# Reshaping a nanobody's interface with a DUF4926 protein

The target is a DUF4926 domain-containing protein from Nostocales.

Target sequence: MTPNENNNSTPIEKDDLVGLNRDIDENLKEGLVGKVEECDQDGFEVKFPLPGDKDLSAKLPREDIDFLVGTKQLENENKS

Starting nanobody binder: QVQLVESGGGLVQPGGSLRLSCVDSRSSSRYYNYNWYRQAPGKERELVAALNLVGRPTYADSVKGRFTISRDNAKNTVYLQMRDLKPEDTAVYYCNLIDYIDMRASPWGQGTQVTVSS

A model of the two together, with the target as the first chain:
């Protein structure tokens, strides 16, 4: 982490990768990583690609997720 | 298509240790999440450990303090070091990865059997 940034204060945008920082339910456990599909006043719609051709989506508040990778970084790495 | 191969399972006594390996046969992207799951007979496959794409590990409560997930980037290998093994750890262990560029999980492999028994 940078000195002036922490995961709880980092702005999260569509297409960012985020990680669950706690268990939400039987299927959504701490440590799962998902991609933000949508952001609105009520939170973040996150898609979790899971093994077995099962993807889960959940609407999550900011306090349940940590920022991991920004969309600009993903785009740059994909083009390299 | 990424293809993962698990190995390192075996028969051990309670309290023993094993290190499982998961080899990725293709060039790696740095936007992979690596997971270890296990499945005991008659039970659902459960997540045991994960190593996320920024190197942060997480563990199921049942294995915290006993299992360690790690990665050797030069060998494209992910390890699950298991210590203080218990009979309830008996299961087939599977690794997979999730590719966050493609948003796809790798298919399940054959797994590696771990049996903890006296």

All structures here are predicted, and every binding outcome is computed from them rather than measured.

## Round 1: N33Q, I98L, Y100A

Binder N33 rests on target V33, and binder I98 on target P49. Binder Y100 touches target L17, V33 and P49 and hydrogen-bonds to V33's backbone.

Given these swaps, the binder is predicted to bind worse. No reliable pose emerges. Losing the tyrosine's ring and hydroxyl is a plausible cause, though not an isolated one. The starting design remains the incumbent, the best so far.

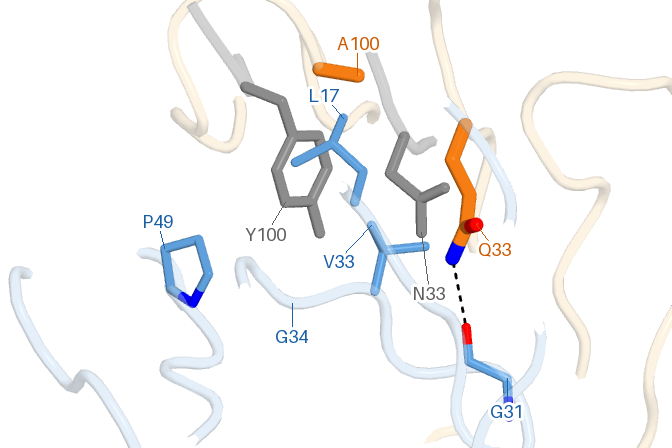
Y100A and N33Q near target L17, V33 and P49, with old side chains gray, new ones orange and target residues blue. Throughout, dashed lines are the polar contacts of just the one model drawn; the description keeps to bonds found in a majority of the models.

## Round 2: L53Y, R56N

In the binder's CDR2 loop, L53 grazes target L17, V33 and V69, while binder R56 forms a salt bridge with target D66.

This form is predicted to grip less tightly, and is dropped. Its placement is uncertain, but neutral asparagine cannot keep the salt bridge, which may contribute.

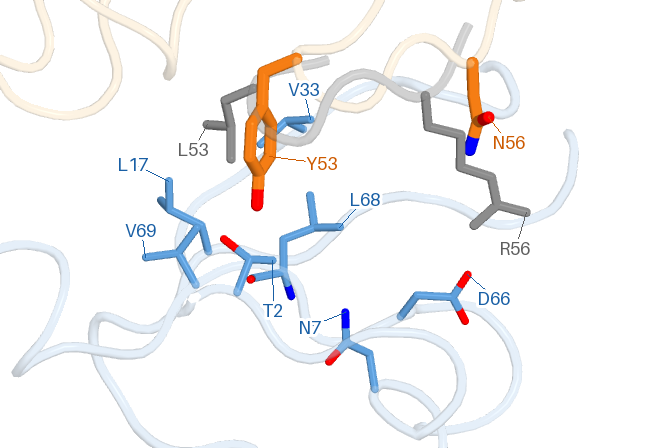
L53Y and R56N near target V33, D66 and V69.

## Round 3: Y31L, L53P

Binder Y31, in CDR1, lies against target V69 and the helix residues L74 and E77. Binder L53 only brushes the target.

The variant is predicted to bind better and becomes the incumbent. L31 keeps target V69 and L74, P53 settles on target V33, and binder Y100 gains a backbone hydrogen bond to target K35. Binder R30 loses its salt bridge to target E77, a cost that a snugger nonpolar fit may outweigh.

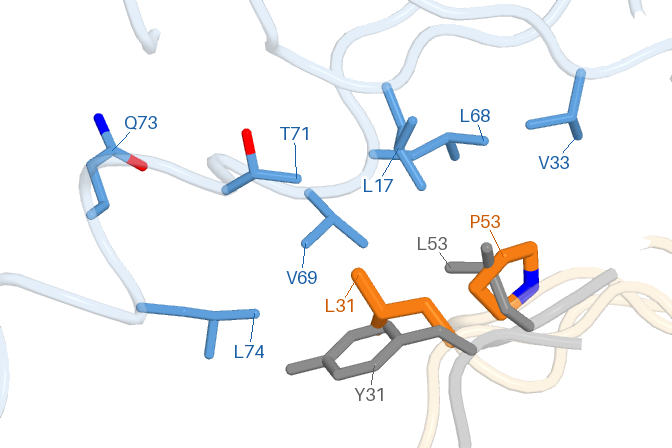
Y31L and L53P near target V33, V69 and L74.

## Round 4: N33F, N52V

Both binder asparagines skim target V33, and N52 also skims target L68.

The predicted effect is a much looser hold, so the incumbent stays. The binder shifts: F33 covers target L17, V33 and V69, V52 finds no lasting partner, and binder P53 moves from target V33 to L74. These contacts do not readily explain the loss.

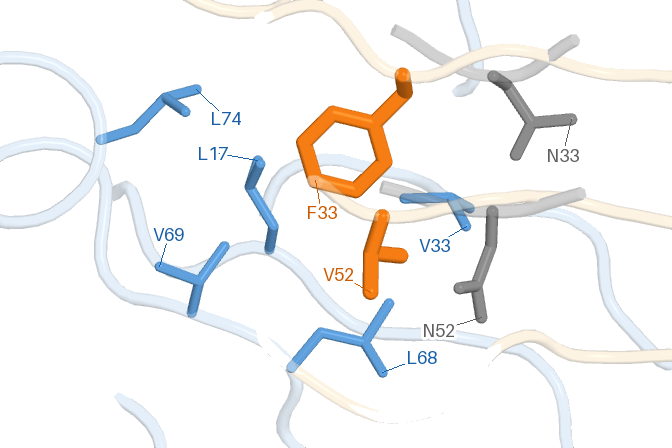
N33F and N52V near target L17, V33 and V69.

## Round 5: S29F, N33F, N52V

The same pair returns with a swap at binder S29, which has no stable contact with the target.

The expected consequence is greatly weakened binding. The variant has no dependable pose and is discarded; F29 evidently does not rescue the pair.

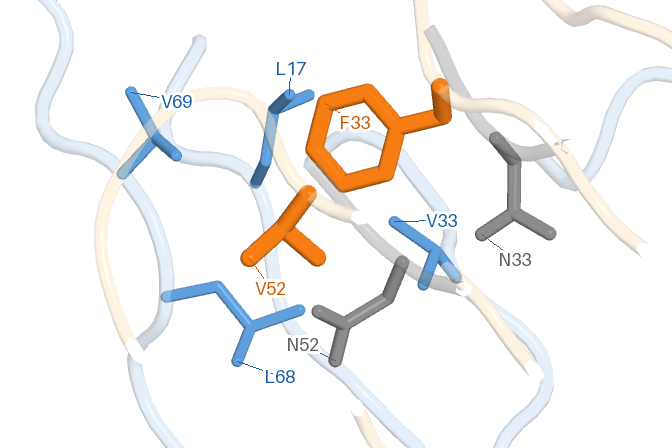
N33F and N52V beside target L17, V33, L68 and V69.

## Round 6: L31F, I98L

Binder L31 sits on target V69 and L74, and binder I98 on target P49.

With these swaps, the binder is expected to bind worse, so neither is kept. L98 still meets target P49, while F31 trades target V69 for E77. Binder D61 also comes near target E30, and repulsion between these acids may add to the cost.

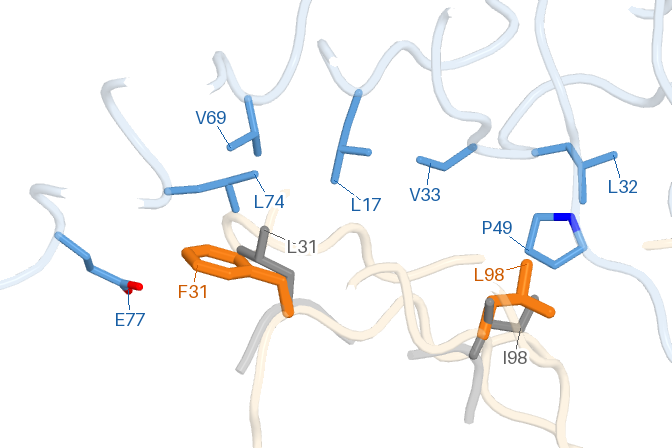
L31F and I98L near target P49, L74 and E77.

## Round 7: L31E, I98F

The same binder positions change again: L31 against target V69 and L74, and I98 against target P49.

This form is modelled to grip far less tightly and is set aside. No trustworthy pose is available, but placing a carboxylate against nonpolar side chains could be costly, as could extra bulk at 98.

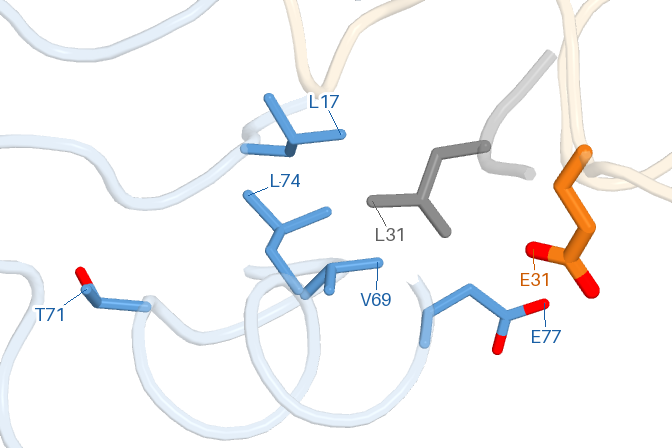
L31E near target V69, L74 and E77.

## Round 8: L31A, R56Y, Y100L

Binder L31 contacts target V69 and L74, while R56 now only grazes target L68. Binder Y100 touches target L17, V33 and P49 and hydrogen-bonds with V33 and K35.

The variant is predicted to bind far worse, leaving the incumbent in place. Its pose is unresolved. Shrinking both 31 and 100 probably removes substantial packing.

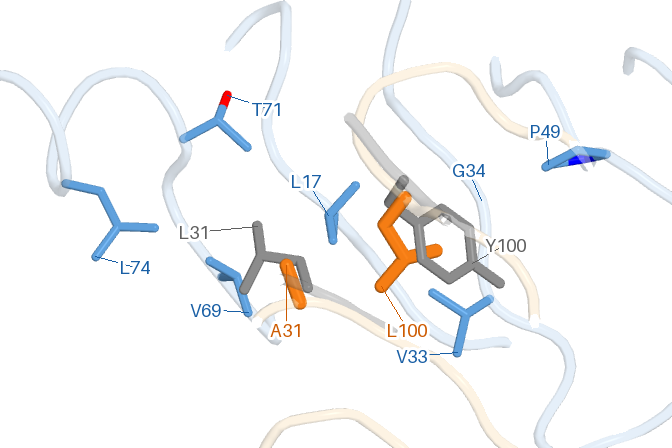
Y100L and L31A, laid onto the incumbent's pose, near target L17, V33 and L74.

## Round 9: T58E, M103H

Binder T58 lightly touches target G31. Binder M103, in CDR3, lies along target K35, K47 and P49.

The computed hold is much looser, and both swaps are dropped. The binder cannot be placed reliably. Flexible methionine may suit the lysines' hydrocarbon stems better than histidine does, and E58 may repel target E30.

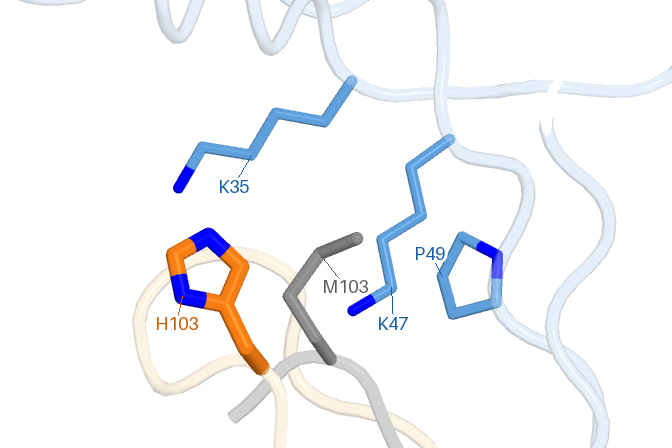
M103H near target K35, K47 and P49.

## Round 10: N33F, N52V, I101D

Binder N33 and N52 make only glancing contact around target V33, and binder I101 has no consistent partner.

The predicted consequence is strengthened binding, and all three swaps enter the incumbent. In a shifted pose, F33 and V52 both press on target L17 and V33, and D101 makes a backbone hydrogen bond to target K35. Binder Y100 leaves target V33, while binder framework residue L47 gains target G31 and L32.

Round 4 differs only in lacking I101D, so that swap makes the difference in this combination. Aspartate may favor a useful loop shape or be drawn toward the lysine's charge.

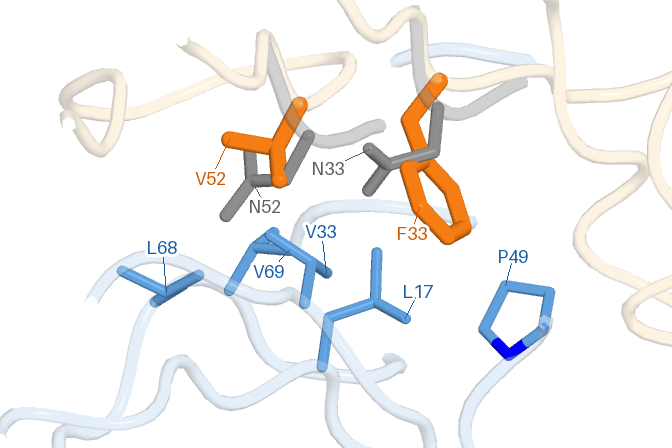
N52V and N33F near target L17 and V33, with the old binder laid onto the new pose.

## Round 11: D101G, D102E

Binder D101 makes the backbone bond to target K35, and binder D102 brushes target K47.

If given these swaps, the binder is predicted to bind far worse, so both aspartates stay. The pose shifts and neither new residue keeps a steady contact. Glycine may leave the loop too flexible to hold that bond.

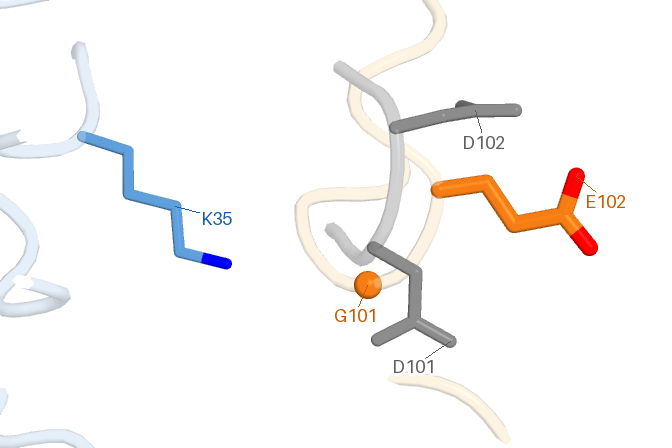
D101G and D102E near target K35.

## Round 12: S29F, R104K

Binder S29 just reaches target N78, and binder R104 forms a salt bridge with target D53.

This form is predicted to grip about as tightly, and the incumbent stands. F29 remains at the margin, and K104 gives up the bridge, merely grazing target D55. That bridge appears dispensable.

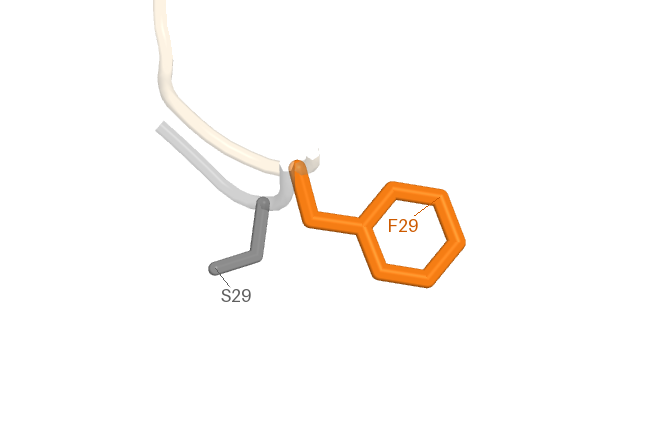
S29F, with no target residue close enough to draw.

## Round 13: Y32G, R104K

Binder Y32 has no regular target contact, while binder R104 pairs with target D53.

The variant is expected to bind better and becomes the incumbent. Neither new residue steadily touches the target, and binder V54 loses target V69, so the contacts do not explain the gain. Round 12 hints that Y32G matters more, perhaps by letting CDR1 relax, but it is never tested alone.

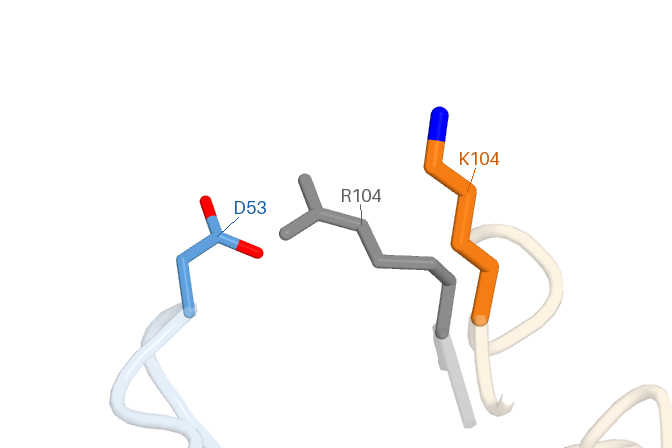
R104K near target D53.

## Round 14: F33I, P53F, I98W

Binder F33 covers target L17, V33 and P49. Binder P53 now meets target L74 and E77, and binder I98 meets target P49.

The modelled hold is neither appreciably tighter nor looser, so nothing is carried forward. I33 loses target P49, F53 keeps the helix contacts, and W98 spreads over target L17, V33, G34 and P49. Tryptophan may fill the space that the smaller isoleucine vacates. Binder R56 exchanges its salt bridge for a hydrogen bond to target L68's backbone.

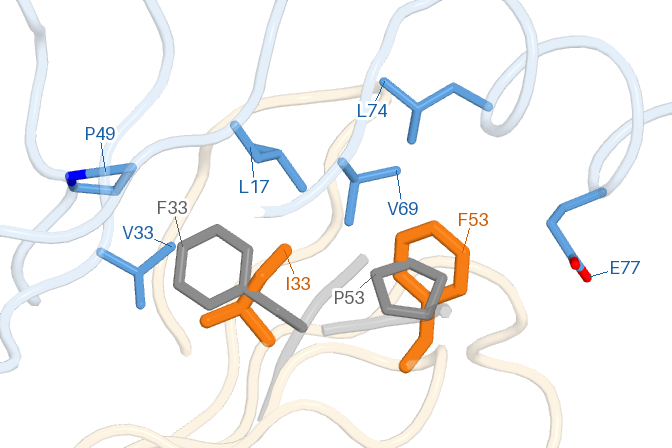
P53F and F33I near target L17, V33, L74 and E77.

## Round 15: L31R, D101A, D102N

Binder L31 leans on target L74 and N78, D101 bonds to target K35, and D102 skims target K47.

The computed consequence is sharply weakened binding, and the incumbent stays. R31 and N102 find no lasting partners, and binder positions 100 and 101 both lose their backbone bonds to target K35. Lost helix packing and less negative charge near the lysines may both contribute.

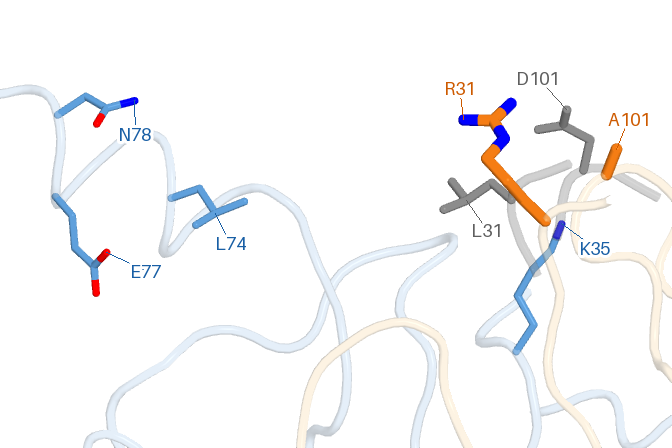
L31R and D101A near target K35, L74 and N78.

## Round 16: F33L, P53K

Binder F33 lies over target L17, V33 and P49, and binder P53 against target L74 and E77.

With these swaps, the binder is expected to bind far worse, and neither is adopted. No convincing pose forms. Round 14 tolerates other nonpolar residues at both sites, so lysine's charge, or shrinking 33 without enlarging 98, may be responsible.

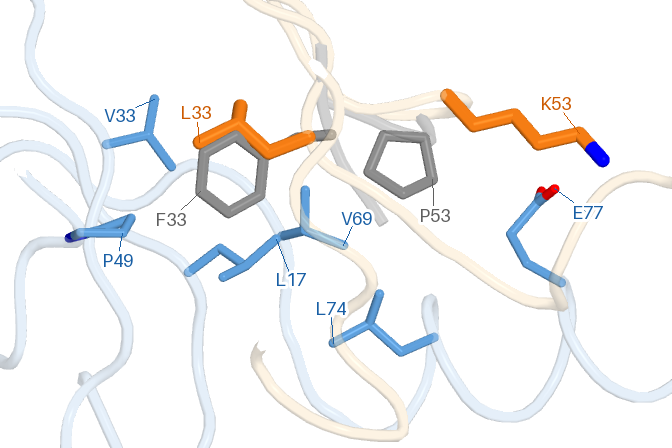
F33L and P53K, laid onto the incumbent's pose, near target L17, V33, L74 and E77.

## Round 17: L31E, R56H

Binder L31 touches target L74 and N78. Binder R56 bridges to target D66 and rests on target L68.

This form is predicted to grip far less tightly and is discarded. E31 hydrogen-bonds to target N78 but leaves L74, while H56 loses the salt bridge and scarcely reaches target L68. The new bond apparently cannot repay those losses.

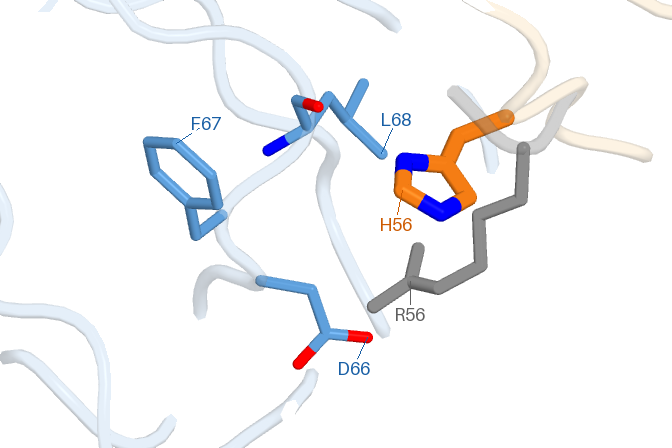
R56H near target D66, F67 and L68.

## Round 18: L31F, Y100H

Binder L31 sits on the target helix. Binder Y100 now contacts target L17, K35 and L74, with hydrogen bonds to K35 and the backbone of target D15.

The variant is expected to bind far worse, so the incumbent remains. Its pose is uncertain. Smaller, more polar histidine may not span tyrosine's contacts, though L31F also features in round 6's decline.

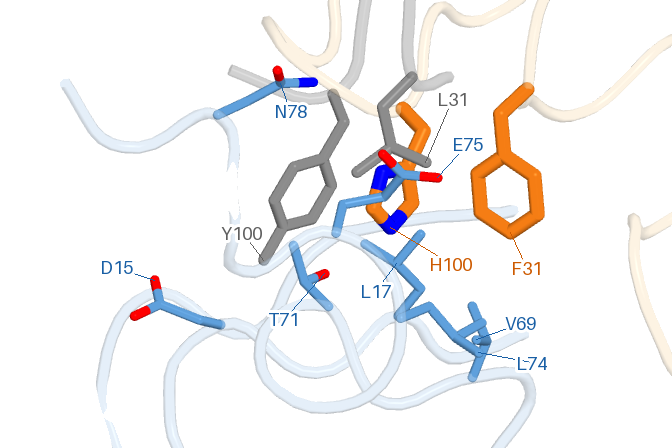
Y100H and L31F near target D15, L17, L74 and N78.

## Round 19: F33T, A105S

Binder F33 caps target L17, V33 and P49, while binder A105 has no steady partner.

The predicted effect is a much looser hold, and the swaps are dropped. The binder shifts, and S105 touches target P51 and hydrogen-bonds to target G52's backbone. However, T33 disengages and binder L47 leaves target G31 and L32. Uncovering the nonpolar patch probably outweighs the new contacts.

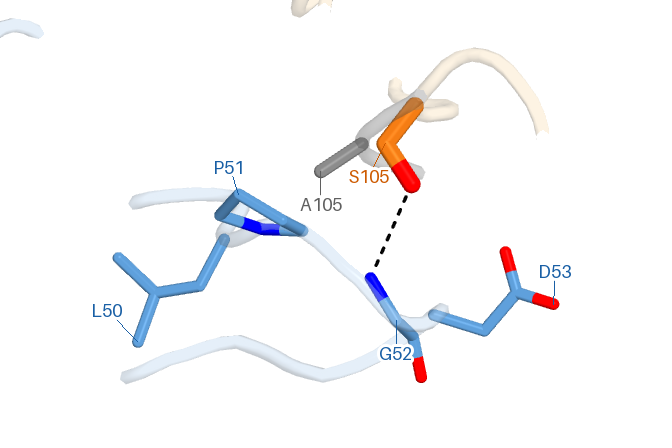
A105S near target P51 and G52.

## What the predictions favor

The best design is the incumbent from round 13, predicted to bind far better than the start. It carries Y31L, Y32G, N33F, N52V, L53P, I101D and R104K.

Final sequence: QVQLVESGGGLVQPGGSLRLSCVDSRSSSRLGFYNWYRQAPGKERELVAALVPVGRPTYADSVKGRFTISRDNAKNTVYLQMRDLKPEDTAVYYCNLIDYDDMKASPWGQGTQVTVSS

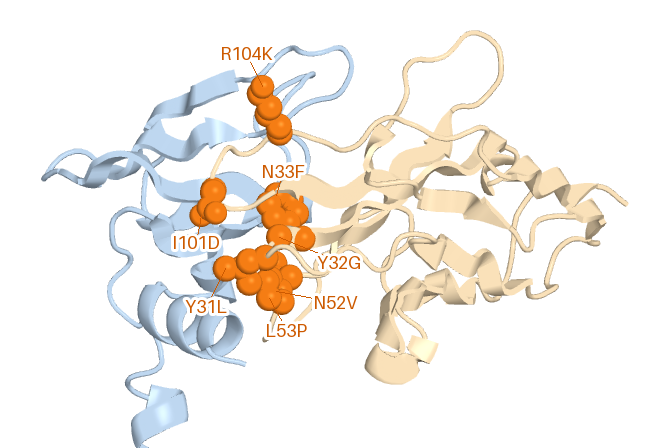
The final complex, with the target pale blue, the binder pale orange and side chains that differ from the start as orange spheres.

The predictions favor nonpolar cover for the target's strands and adjoining helix. Binder F33, V52 and I98 share target L17, V33, P49 and V69, while binder L31 and P53 meet the helix around target L74. Bulk can be redistributed among binder positions 33, 53 and 98, but the F33 and V52 pair helps only once aspartate occupies 101.

Around this core, the models favor binder Y100 and D101 bonding to target K35, flexible M103 along the target's lysines, and long, positive R56 reaching target D66. The binder's framework adds L47 on target G31 and L32, and aromatic Y37 and W108 on target P51.

The predictions argue against charge at binder position 31, a small polar residue replacing F33, and giving up R56, Y100, D101 or M103. Because the swaps come in groups, these single-position preferences remain inferences.